# Reading an IF-3 Surface: Case Study of a Designed Minibinder

The surface at issue is a strand bordered by helices. The strand offers its backbone for hydrogen bonding and its hydrophobic side chains for packing, while the neighboring helices add aromatic, polar and charged groups. It belongs to translation initiation factor IF-3 from the unclassified Parcubacteria group, and a 63-residue minibinder is modeled against it. Everything below is computed, not measured: the structures are models, and each outcome is a prediction drawn from a model's own judgment of the interface. Whether any of these designs binds in reality is unknown.

Target sequence: MNTNDEIRLIDEAGKQLGIVPLAEAKKIAQDHNLDLVLITAKVKPPIYKLGDLEKFRYAQEKKYKKQKLRERQRVAKIIRLGFNEGIHDLQIKAKKAQEFLESGYSITIEMRLRGREKAHEDIAQQKITDFLTAILTPYTLIQPLTKTPSGFTMSLKK

Starting binder sequence: SSREVESVTGFLPSNDERPYVIVVRKDGTVYNGRVSDREYDRGVRALERGDASYFLRLLRRLQ

The two are predicted to dock like this:
Amino acid sequence: MNTNDEIRLIDEAGKQLGIVPLAEAKKIAQDHNLDLVLITAKVKPPIYKLGDLEKFRYAQEKKYKKQKLRERQRVAKIIRLGFNEGIHDLQIKAKKAQEFLESGYSITIEMRLRGREKAHEDIAQQKITDFLTAILTPYTLIQPLTKTPSGFTMSLKK
Amino acid sequence: SSREVESVTGFLPSNDERPYVIVVRKDGTVYNGRVSDREYDRGVRALERGDASYFLRLLRRLQ
Repeated sequence: MNTNDEIRLIDEAGKQLGIVPLAEAKKIAQDHNLDLVLITAKVKPPIYKLGDLEKFRYAQEKKYKKQKLRERQRVAKIIRLGFNEGIHDLQIKAKKAQEFLESGYSITIEMRLRGREKAHEDIAQQKITDFLTAILTPYTLIQPLTKTPSGFTMSLKK
Repeated sequence: SSREVESVTGFLPSNDERPYVIVVRKDGTVYNGRVSDREYDRGVRALERGDASYFLRLLRRLQ
């Protein structure tokens, strides 16, 4: 963007300052100890606002931390339990679930039942209960234990 | 704007420093940094065409 290119300038309060060359807009910003913030490039000339880069960076950093927490809760980590898994393997997976929950992720627990295993839903439910009991950190149910065509599913968050 | 990008904000500092760009992805990831005047101009022209991903790709290479 050349210094002679025109922009539409808005002051910090939102008042229109008109169409000015970029060089003039930068001088106006400098005189106010401000910077030029791009509002939109989709119109001609593009629109800029007087603003404080450092205040904007701070606000975006706060927004990012808040958005990252929401995304962790939206993106579930999947932990798959086997029908024939022993207690040691369940404890390993429970520790993994704890780590995800402590990091702010939600988790989805899946157990797939195959063949004759589908006739033993009570055993599957007990194994899921044993797994949940091994999770030592607090959690909240997002989705309760739910039967699916292929087995069981459940979702948790911190 | 691009499917991956939530927002792009460009800054032209009033001093002699290079342009500054902040890209926020929809997954919450933030990329930011200084870019050359040429890179800024290319990125703004991409924004004009509705391509917000140019600045994202640029900043990812710088980080």

In the starting complex, the binder's first strand lies along the target strand. Binder Gly10 and Leu12 form backbone-backbone hydrogen bonds with target Leu38 and Leu36. Binder Phe11 packs against target Val37, Leu53 and Phe56, and binder Leu12 against target Leu22, Leu36 and Tyr48. Binder Ser14 closes this stretch near target Leu34 and Asp35. The second strand brings Tyr20 to target Leu53 and Arg57, and the third sets Val30 on target Tyr64. From the first helix, binder Tyr40 hydrogen-bonds to target Tyr48, and binder Asp41 to the backbone of target Met1.

Each design below is built on the incumbent, the best design so far, and compared with it. The starting binder is the first incumbent.

## Arg25→Phe + Tyr40→Asp

It seems that Arg25→Phe + Tyr40→Asp, when placed in the incumbent, is strongly unfavorable to predicted binding. The starting design stays the incumbent. Arg25, on the binder's second strand, has no steady contact with the target, whereas Tyr40, on the first helix, hydrogen-bonds to target Tyr48. The variant's placement is too uncertain for new contacts to be read. Aspartate is smaller than tyrosine, charged and without a ring, so it probably fills Tyr40's place poorly, but the two mutations cannot be separated.

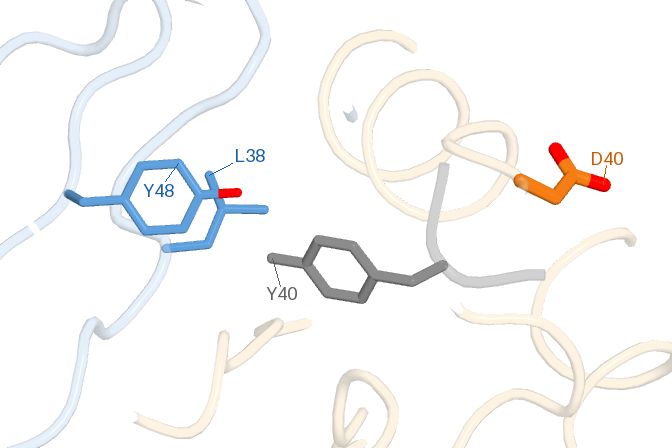
Tyr40→Asp near target Leu38 and Tyr48, with the old side chain in gray, the new one in orange and the target's residues in blue; the variant is laid onto the earlier design's pose. Throughout, dashed lines are the polar contacts of just the one model drawn; a bond that most other predictions lack is treated as absent in the text.

## Tyr20→Gln

Owing to Tyr20→Gln, the complex is predicted to weaken, and the incumbent is unchanged. Tyr20 sits on the second strand, where it packs on target Leu53 and Arg57 and also hydrogen-bonds to Arg57. No reliable contacts can be assigned to the glutamine. It is polar but lacks an aromatic ring, so the likely loss is the broad packing surface that tyrosine lays over these two residues.

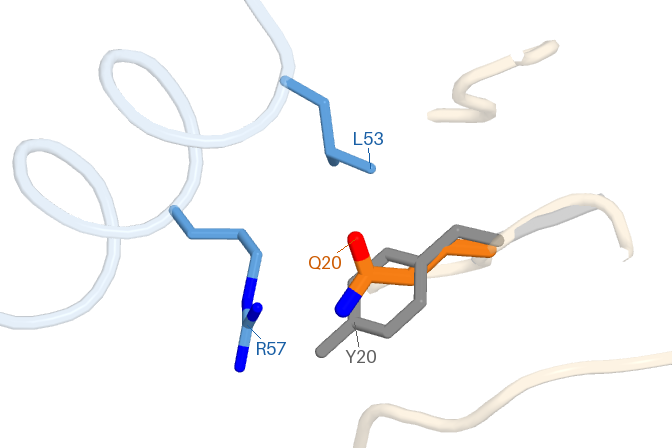
Tyr20→Gln beside target Leu53 and Arg57, with the variant laid onto the earlier design's pose.

## Val30→Leu

Logged: Val30→Leu. Predicted affinity for the target: worsened. The starting design is kept. Val30, on the third strand, packs on target Tyr64. With leucine the whole pose shifts, and residue 30 now meets target Ile10 and Ile47 instead. Elsewhere, binder Thr9 gains a hydrogen bond to target Gln60, while binder Tyr20 loses its packing on target Leu53. Leucine is only slightly larger than valine and just as hydrophobic, so the side chain alone does not explain the move.

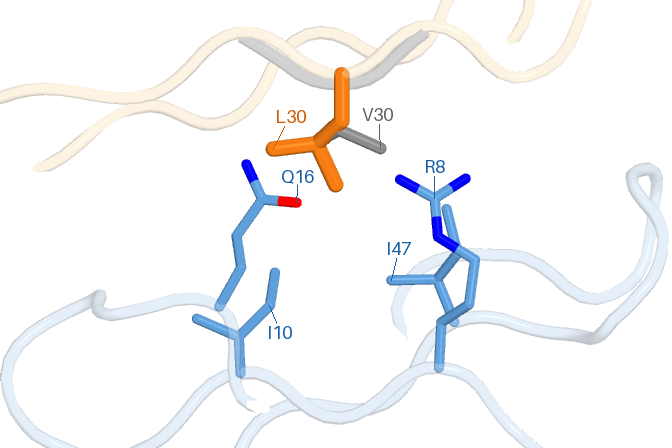
Val30→Leu with target Arg8, Ile10, Gln16 and Ile47, the old binder laid onto the new pose.

## Gly28→Thr + Glu48→Trp

According to the prediction, the Gly28→Thr + Glu48→Trp variant binds the target worse than the incumbent, which therefore stays in place. Both original residues sit at the margin of the interface: Gly28, on the third strand, makes slight contact with target Tyr64 and Gln67, and Glu48, on the first helix, grazes target Ala41 and Lys44. Neither replacement settles into a dependable position. Tryptophan swaps a negative charge near a lysine for a large neutral ring, which may suit this edge poorly, though Gly28→Thr could equally be responsible.

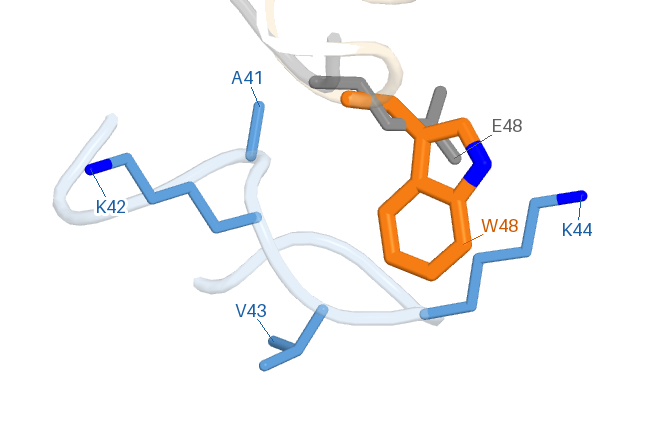
Glu48→Trp near target Ala41, Lys42, Val43 and Lys44.

## Phe11→Gln + Arg25→Lys

Phe11→Gln + Arg25→Lys vs. the incumbent, in predicted binding: a large advantage to the incumbent, which is retained. Phe11 projects from the first strand onto target Val37, Leu53 and Phe56, a wholly hydrophobic group. Arg25 again has no steady partner on the target. The variant's contacts cannot be read with confidence, but a polar amide is a poor match for such greasy surroundings, and that is the more natural suspicion. Arg25→Lys keeps the positive charge, yet its share in the result remains unknown.

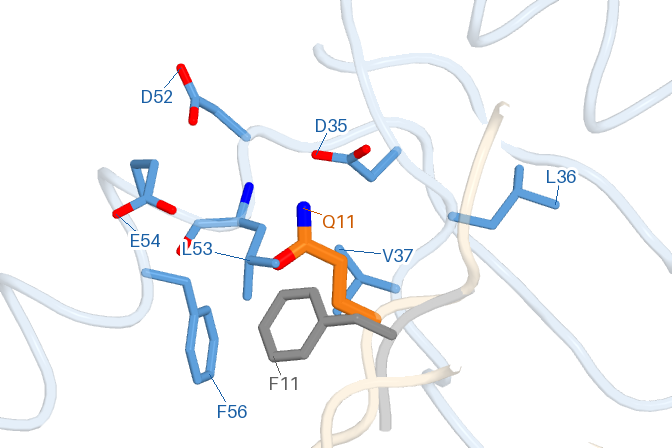
Phe11→Gln among target Asp35, Leu36, Val37, Asp52, Leu53, Glu54 and Phe56, with the variant laid onto the earlier design's pose.

## Gly10→Asn + Lys26→Tyr

What is modeled in this case is Gly10→Asn + Lys26→Tyr, and it appears to impair predicted binding severely. The incumbent does not change. Gly10 lies on the first strand and joins the target through a backbone-backbone hydrogen bond with Leu38. Lys26, in a loop, holds no steady target contact. Both new residues are left without a trustworthy placement. Asparagine adds a side chain where glycine has none, and this extra bulk may disturb the close backbone contact, although Lys26→Tyr prevents a firm attribution.

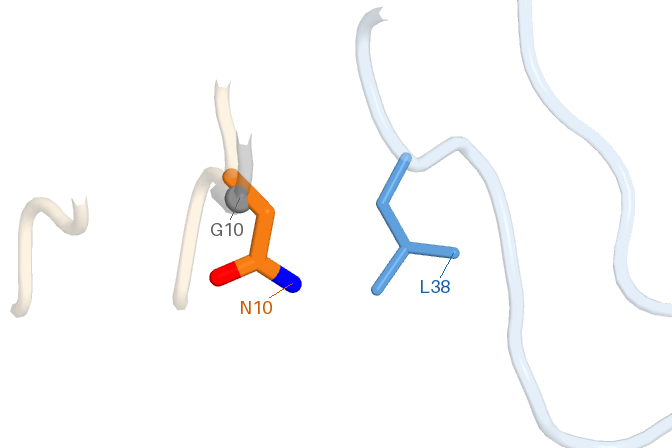
Gly10→Asn at target Leu38, with the variant laid onto the earlier design's pose.

## Tyr20→Trp + Val44→Tyr

It seems that Tyr20→Trp + Val44→Tyr, when placed in the incumbent, is unfavorable to predicted binding, so the starting design is still the one to improve. Tyr20 both packs on and hydrogen-bonds to target Arg57, and packs on target Leu53 as well. Val44, on the first helix, only brushes target Leu38 and Ala41. The new contacts are unresolved. Tryptophan keeps aromatic character but is larger and has no hydroxyl, so a ring by itself may not replace tyrosine. The companion mutation leaves that uncertain.

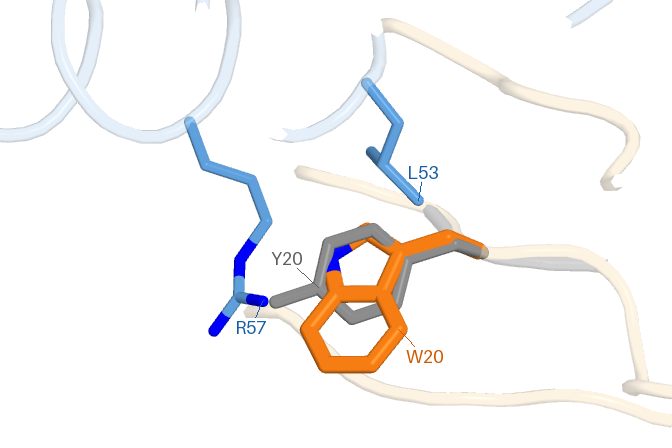
Tyr20→Trp beside target Leu53 and Arg57, with the variant laid onto the earlier design's pose.

## Glu48→Arg

Owing to Glu48→Arg, the complex is predicted to weaken, and the incumbent stands. This mutation is made alone. Glu48 touches target Ala41 and Lys44 only lightly, and the arginine's own contacts are not confidently modeled. The mutation reverses the charge beside a target lysine, so repulsion between like charges is a plausible cause.

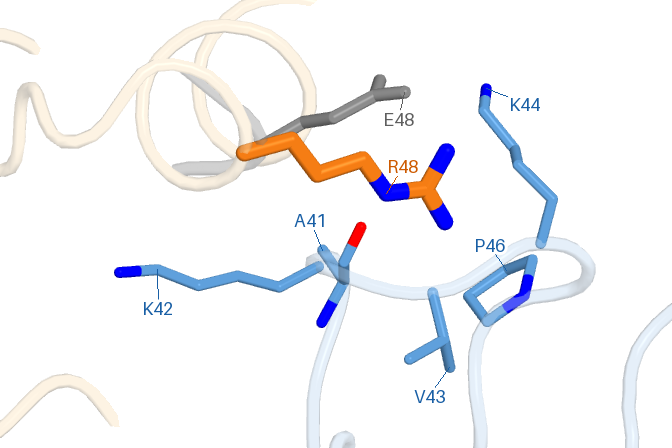
Glu48→Arg near target Ala41, Lys42, Val43, Lys44 and Pro46, with the variant laid onto the earlier design's pose.

## Leu12→Ala + Lys26→Leu

Logged: Leu12→Ala + Lys26→Leu. Predicted affinity for the target: much worsened. The incumbent is kept. Leu12, on the first strand, packs on target Leu22, Leu36 and Tyr48, while its backbone pairs by hydrogen bonding with Leu36. Lys26 has no steady target contact. The variant gives no reliable picture of either new residue. Alanine is much smaller and would be expected to leave part of this hydrophobic surface uncovered, but the loop mutation may also contribute.

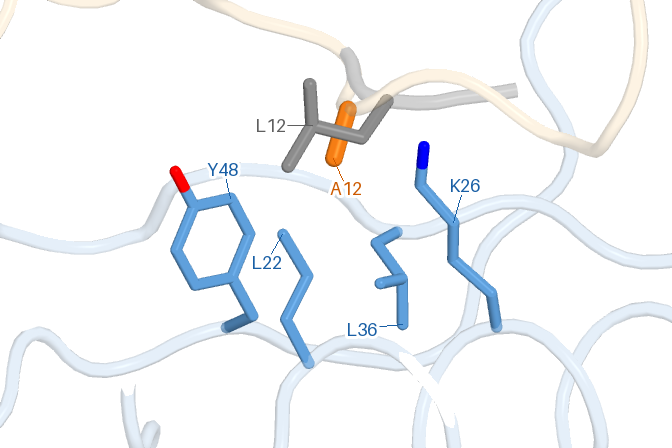
Leu12→Ala with target Leu22, Lys26, Leu36 and Tyr48, the variant laid onto the earlier design's pose.

## Phe11→Tyr + Arg25→Gln

According to the prediction, the Phe11→Tyr + Arg25→Gln variant binds the target far worse than the incumbent, and it is set aside. Phe11 is the residue packed on target Val37, Leu53 and Phe56. Tyrosine preserves the ring and adds a hydroxyl, yet its pose is not confident. As with glutamine, a polar group is being brought to a hydrophobic patch, which could be costly. Position 25 changes in both designs, however, so neither isolates Phe11.

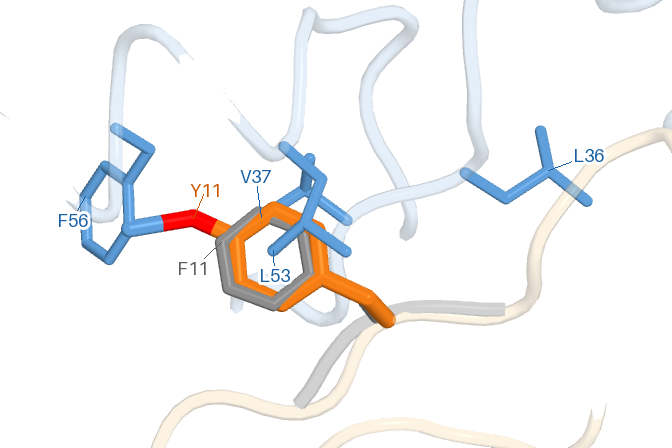
Phe11→Tyr among target Leu36, Val37, Leu53 and Phe56.

## Ser14→Leu

Ser14→Leu vs. the incumbent, in predicted binding: a large advantage to the incumbent, which remains the starting design. Ser14 occupies a loop just after the first strand. Its side chain hydrogen-bonds to the backbone of target Leu34, its backbone hydrogen-bonds to target Asp35, and it packs on target Ala29 and Gln30. None of these contacts can be confirmed for leucine. Its side chain is bulkier and cannot hydrogen-bond, which probably explains much of the loss, since no other residue is altered.

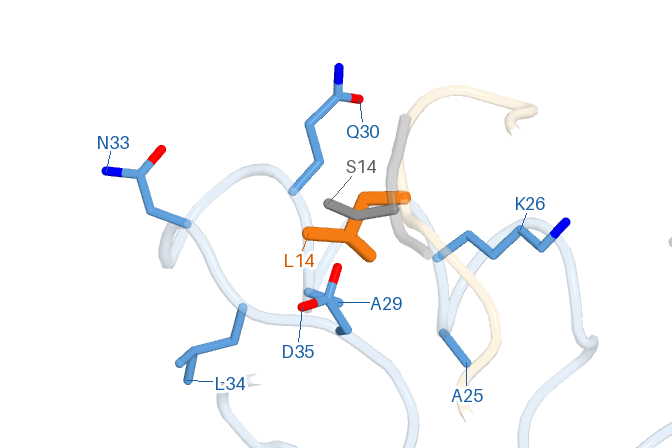
Ser14→Leu with target Ala25, Lys26, Ala29, Gln30, Asn33, Leu34 and Asp35, the variant laid onto the earlier design's pose.

## Ala52→Lys

What is modeled in this case is Ala52→Lys, and it appears to enhance predicted binding to the target. The variant becomes the new incumbent. Residue 52 lies on the second helix and has no steady target contact either as alanine or as lysine. The contacts therefore offer no explanation for the gain.

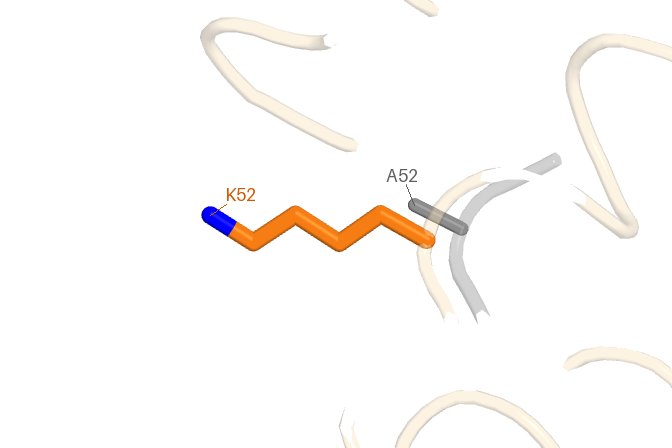
Ala52→Lys on the binder's second helix, with no target residue close enough to be drawn.

## Thr29→Lys

It seems that Thr29→Lys, when placed in the incumbent, is strongly unfavorable to predicted binding. The design carrying Lys52 stays the incumbent. Thr29, on the third strand, makes only slight contact with target Tyr64. The lysine finds no steady partner, the pose shifts, and binder Thr9 loses its packing on target Phe56. The longer, charged side chain seems not to be accommodated here, at least in this sequence.

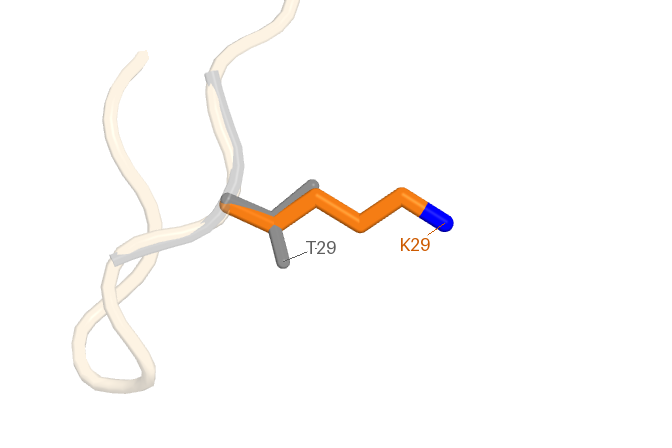
Thr29→Lys with the old binder laid onto the new pose and no target residue close enough to be drawn.

## Glu17→Pro + Thr29→Lys

Owing to Glu17→Pro + Thr29→Lys, the complex is predicted to strengthen, and this design replaces the incumbent. Residue 17 is in a loop and has no steady target contact before or after the mutation. Lys29, by contrast, now packs on target Tyr64. The previous design isolates Thr29→Lys in the same background, so the difference between the two comes from Pro17. Proline is conformationally restricted and may steady the loop, an effect that would not appear among the target contacts. Glu17→Pro alone is not tested.

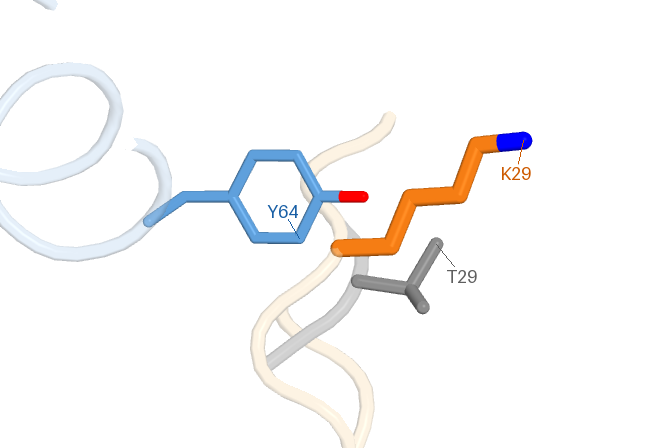
Thr29→Lys beside target Tyr64.

## Arg3→Asp

Logged: Arg3→Asp. Predicted affinity for the target: maintained. The incumbent is retained, and the mutation is not carried forward. Arg3 is in a loop and has no steady contact with the target, nor does the aspartate. Reversing a charge this far from the interface would be expected to matter little.

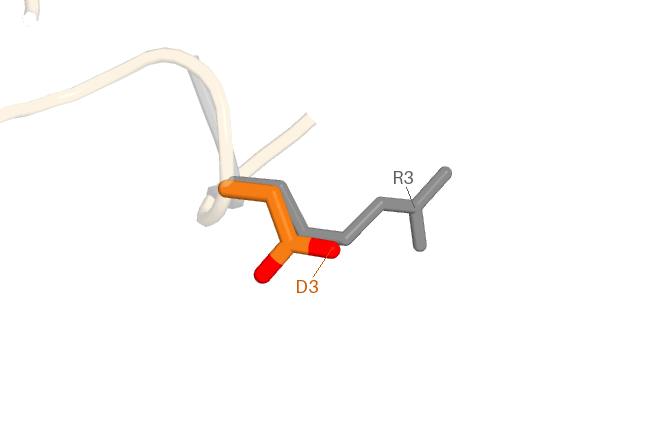
Arg3→Asp in a binder loop, with no target residue close enough to be drawn.

## Val30→Phe + Glu48→Ser

According to the prediction, the Val30→Phe + Glu48→Ser variant binds the target better than the incumbent and takes its place. In the outgoing design, Val30 packs on target Gln60; the phenylalanine reaches Gln60, Glu61 and Tyr64. Glu48 only grazes target Ala41, Lys42 and Lys44, whereas the serine packs on Ala41. Lys29 gives up its packing on Tyr64. The larger aromatic ring probably covers more of the target helix, but the gain belongs to the pair, as neither mutation is tested alone.

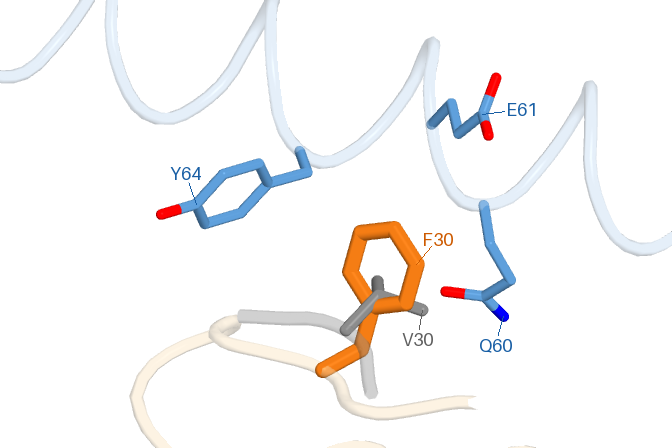
Val30→Phe with target Gln60, Glu61 and Tyr64.

## Asp27→Arg

Asp27→Arg vs. the incumbent, in predicted binding: about a tie. The incumbent stays, without this mutation. Asp27, in the loop before the third strand, forms a hydrogen bond through its backbone to target Gln67. Arginine has no steady contact, but binder Lys29 regains its packing on target Tyr64. One contact is lost and another gained, which may be why the balance hardly moves.

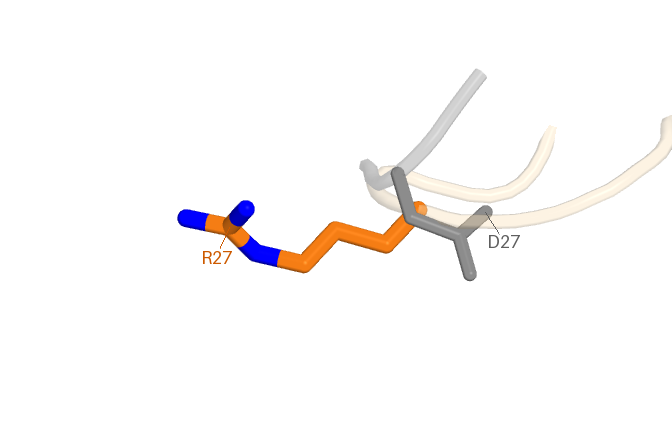
Asp27→Arg in the binder loop, with no target residue close enough to be drawn.

## Gly28→Pro + Phe30→Thr

What is modeled in this case is Gly28→Pro + Phe30→Thr, and it appears to impair predicted binding severely. The incumbent holds. Pro28 does pack on target Gln67, but Phe30 had covered target Gln60, Glu61 and Tyr64, and Thr30 makes only slight contact with Tyr64. The backbone hydrogen bond from binder Asp27 to Gln67 also disappears, though the preceding design loses it too without a clear penalty. The smaller, non-aromatic threonine is therefore a likely contributor, with proline's effect unresolved.

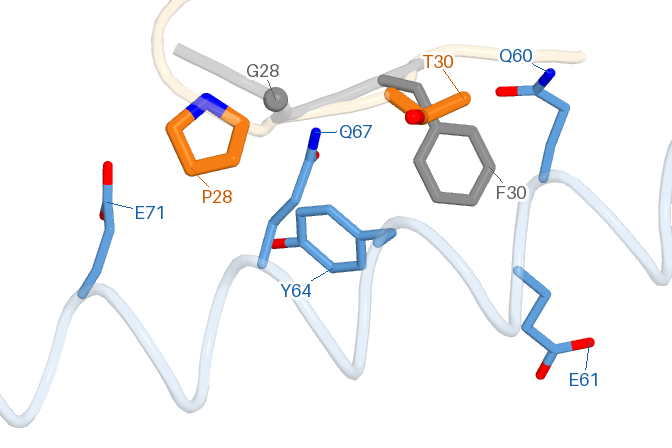
Gly28→Pro + Phe30→Thr with target Gln60, Glu61, Tyr64, Gln67 and Glu71.

## Leu12→Tyr + Asn32→Glu

It seems that Leu12→Tyr + Asn32→Glu, when placed in the incumbent, is roughly inconsequential for predicted binding. The incumbent is not replaced. In it, Leu12 packs on target Leu36 and Tyr48; Tyr12 keeps both, adds Leu22 and Lys26, and preserves the backbone pairing with Leu36. Glu32, on the third strand, forms a salt bridge with target Arg57, which Asn32 barely reaches. Binder Ser14 also gains a hydrogen bond to target Asp35. The contacts do not show why these additions bring no clear gain.

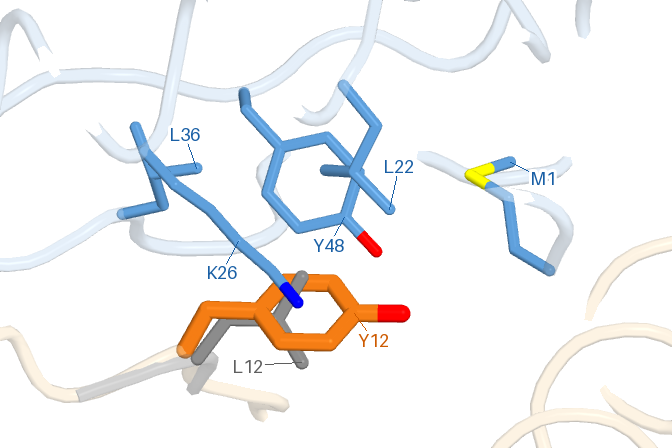
Leu12→Tyr with target Met1, Leu22, Lys26, Leu36 and Tyr48.

## The final design

The best design overall carries Glu17→Pro, Thr29→Lys, Val30→Phe, Glu48→Ser and Ala52→Lys. It is predicted to bind far better than the starting binder, through an interface that is modeled with confidence.

Final binder sequence: SSREVESVTGFLPSNDPRPYVIVVRKDGKFYNGRVSDREYDRGVRALSRGDKSYFLRLLRRLQ

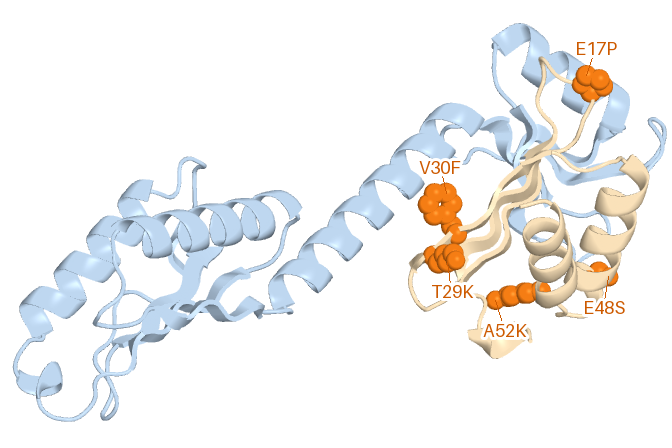
The whole final complex, with the target in pale blue, the binder in pale orange and the side chains that differ from the start as orange spheres.

## What this target wants from a binder

The predictions favor a first strand that pairs with the target strand and presents hydrophobic side chains. Position 10 is best left as glycine, and position 11 as phenylalanine against target Val37, Leu53 and Phe56; polar replacements there accompany large predicted losses, though always with a second mutation. Position 12 wants a sizeable side chain: leucine and tyrosine both appear acceptable, while alanine comes with a heavy loss. Position 14 wants a small hydrogen-bonding residue, and serine clearly outperforms leucine.

On the second strand, tyrosine at position 20 serves target Leu53 and Arg57 better than glutamine, and probably better than tryptophan. On the third, phenylalanine at position 30 makes the broadest contact with the helix bearing Gln60 and Tyr64, although its benefit is shown only together with Ser48. At position 48, near the target's lysines, arginine is best avoided and a large tryptophan is doubtful. Tyrosine at position 40 is worth keeping for target Tyr48, with the caution that its replacement was never isolated.

Two further lessons concern residues that contacts alone would overlook. Lysine at position 29 is favored only alongside proline at position 17, so a mutation should be judged in its sequence context. Lysine at position 52 helps without touching the target, for reasons the model leaves open. New contacts, for their part, do not guarantee a better predicted binder.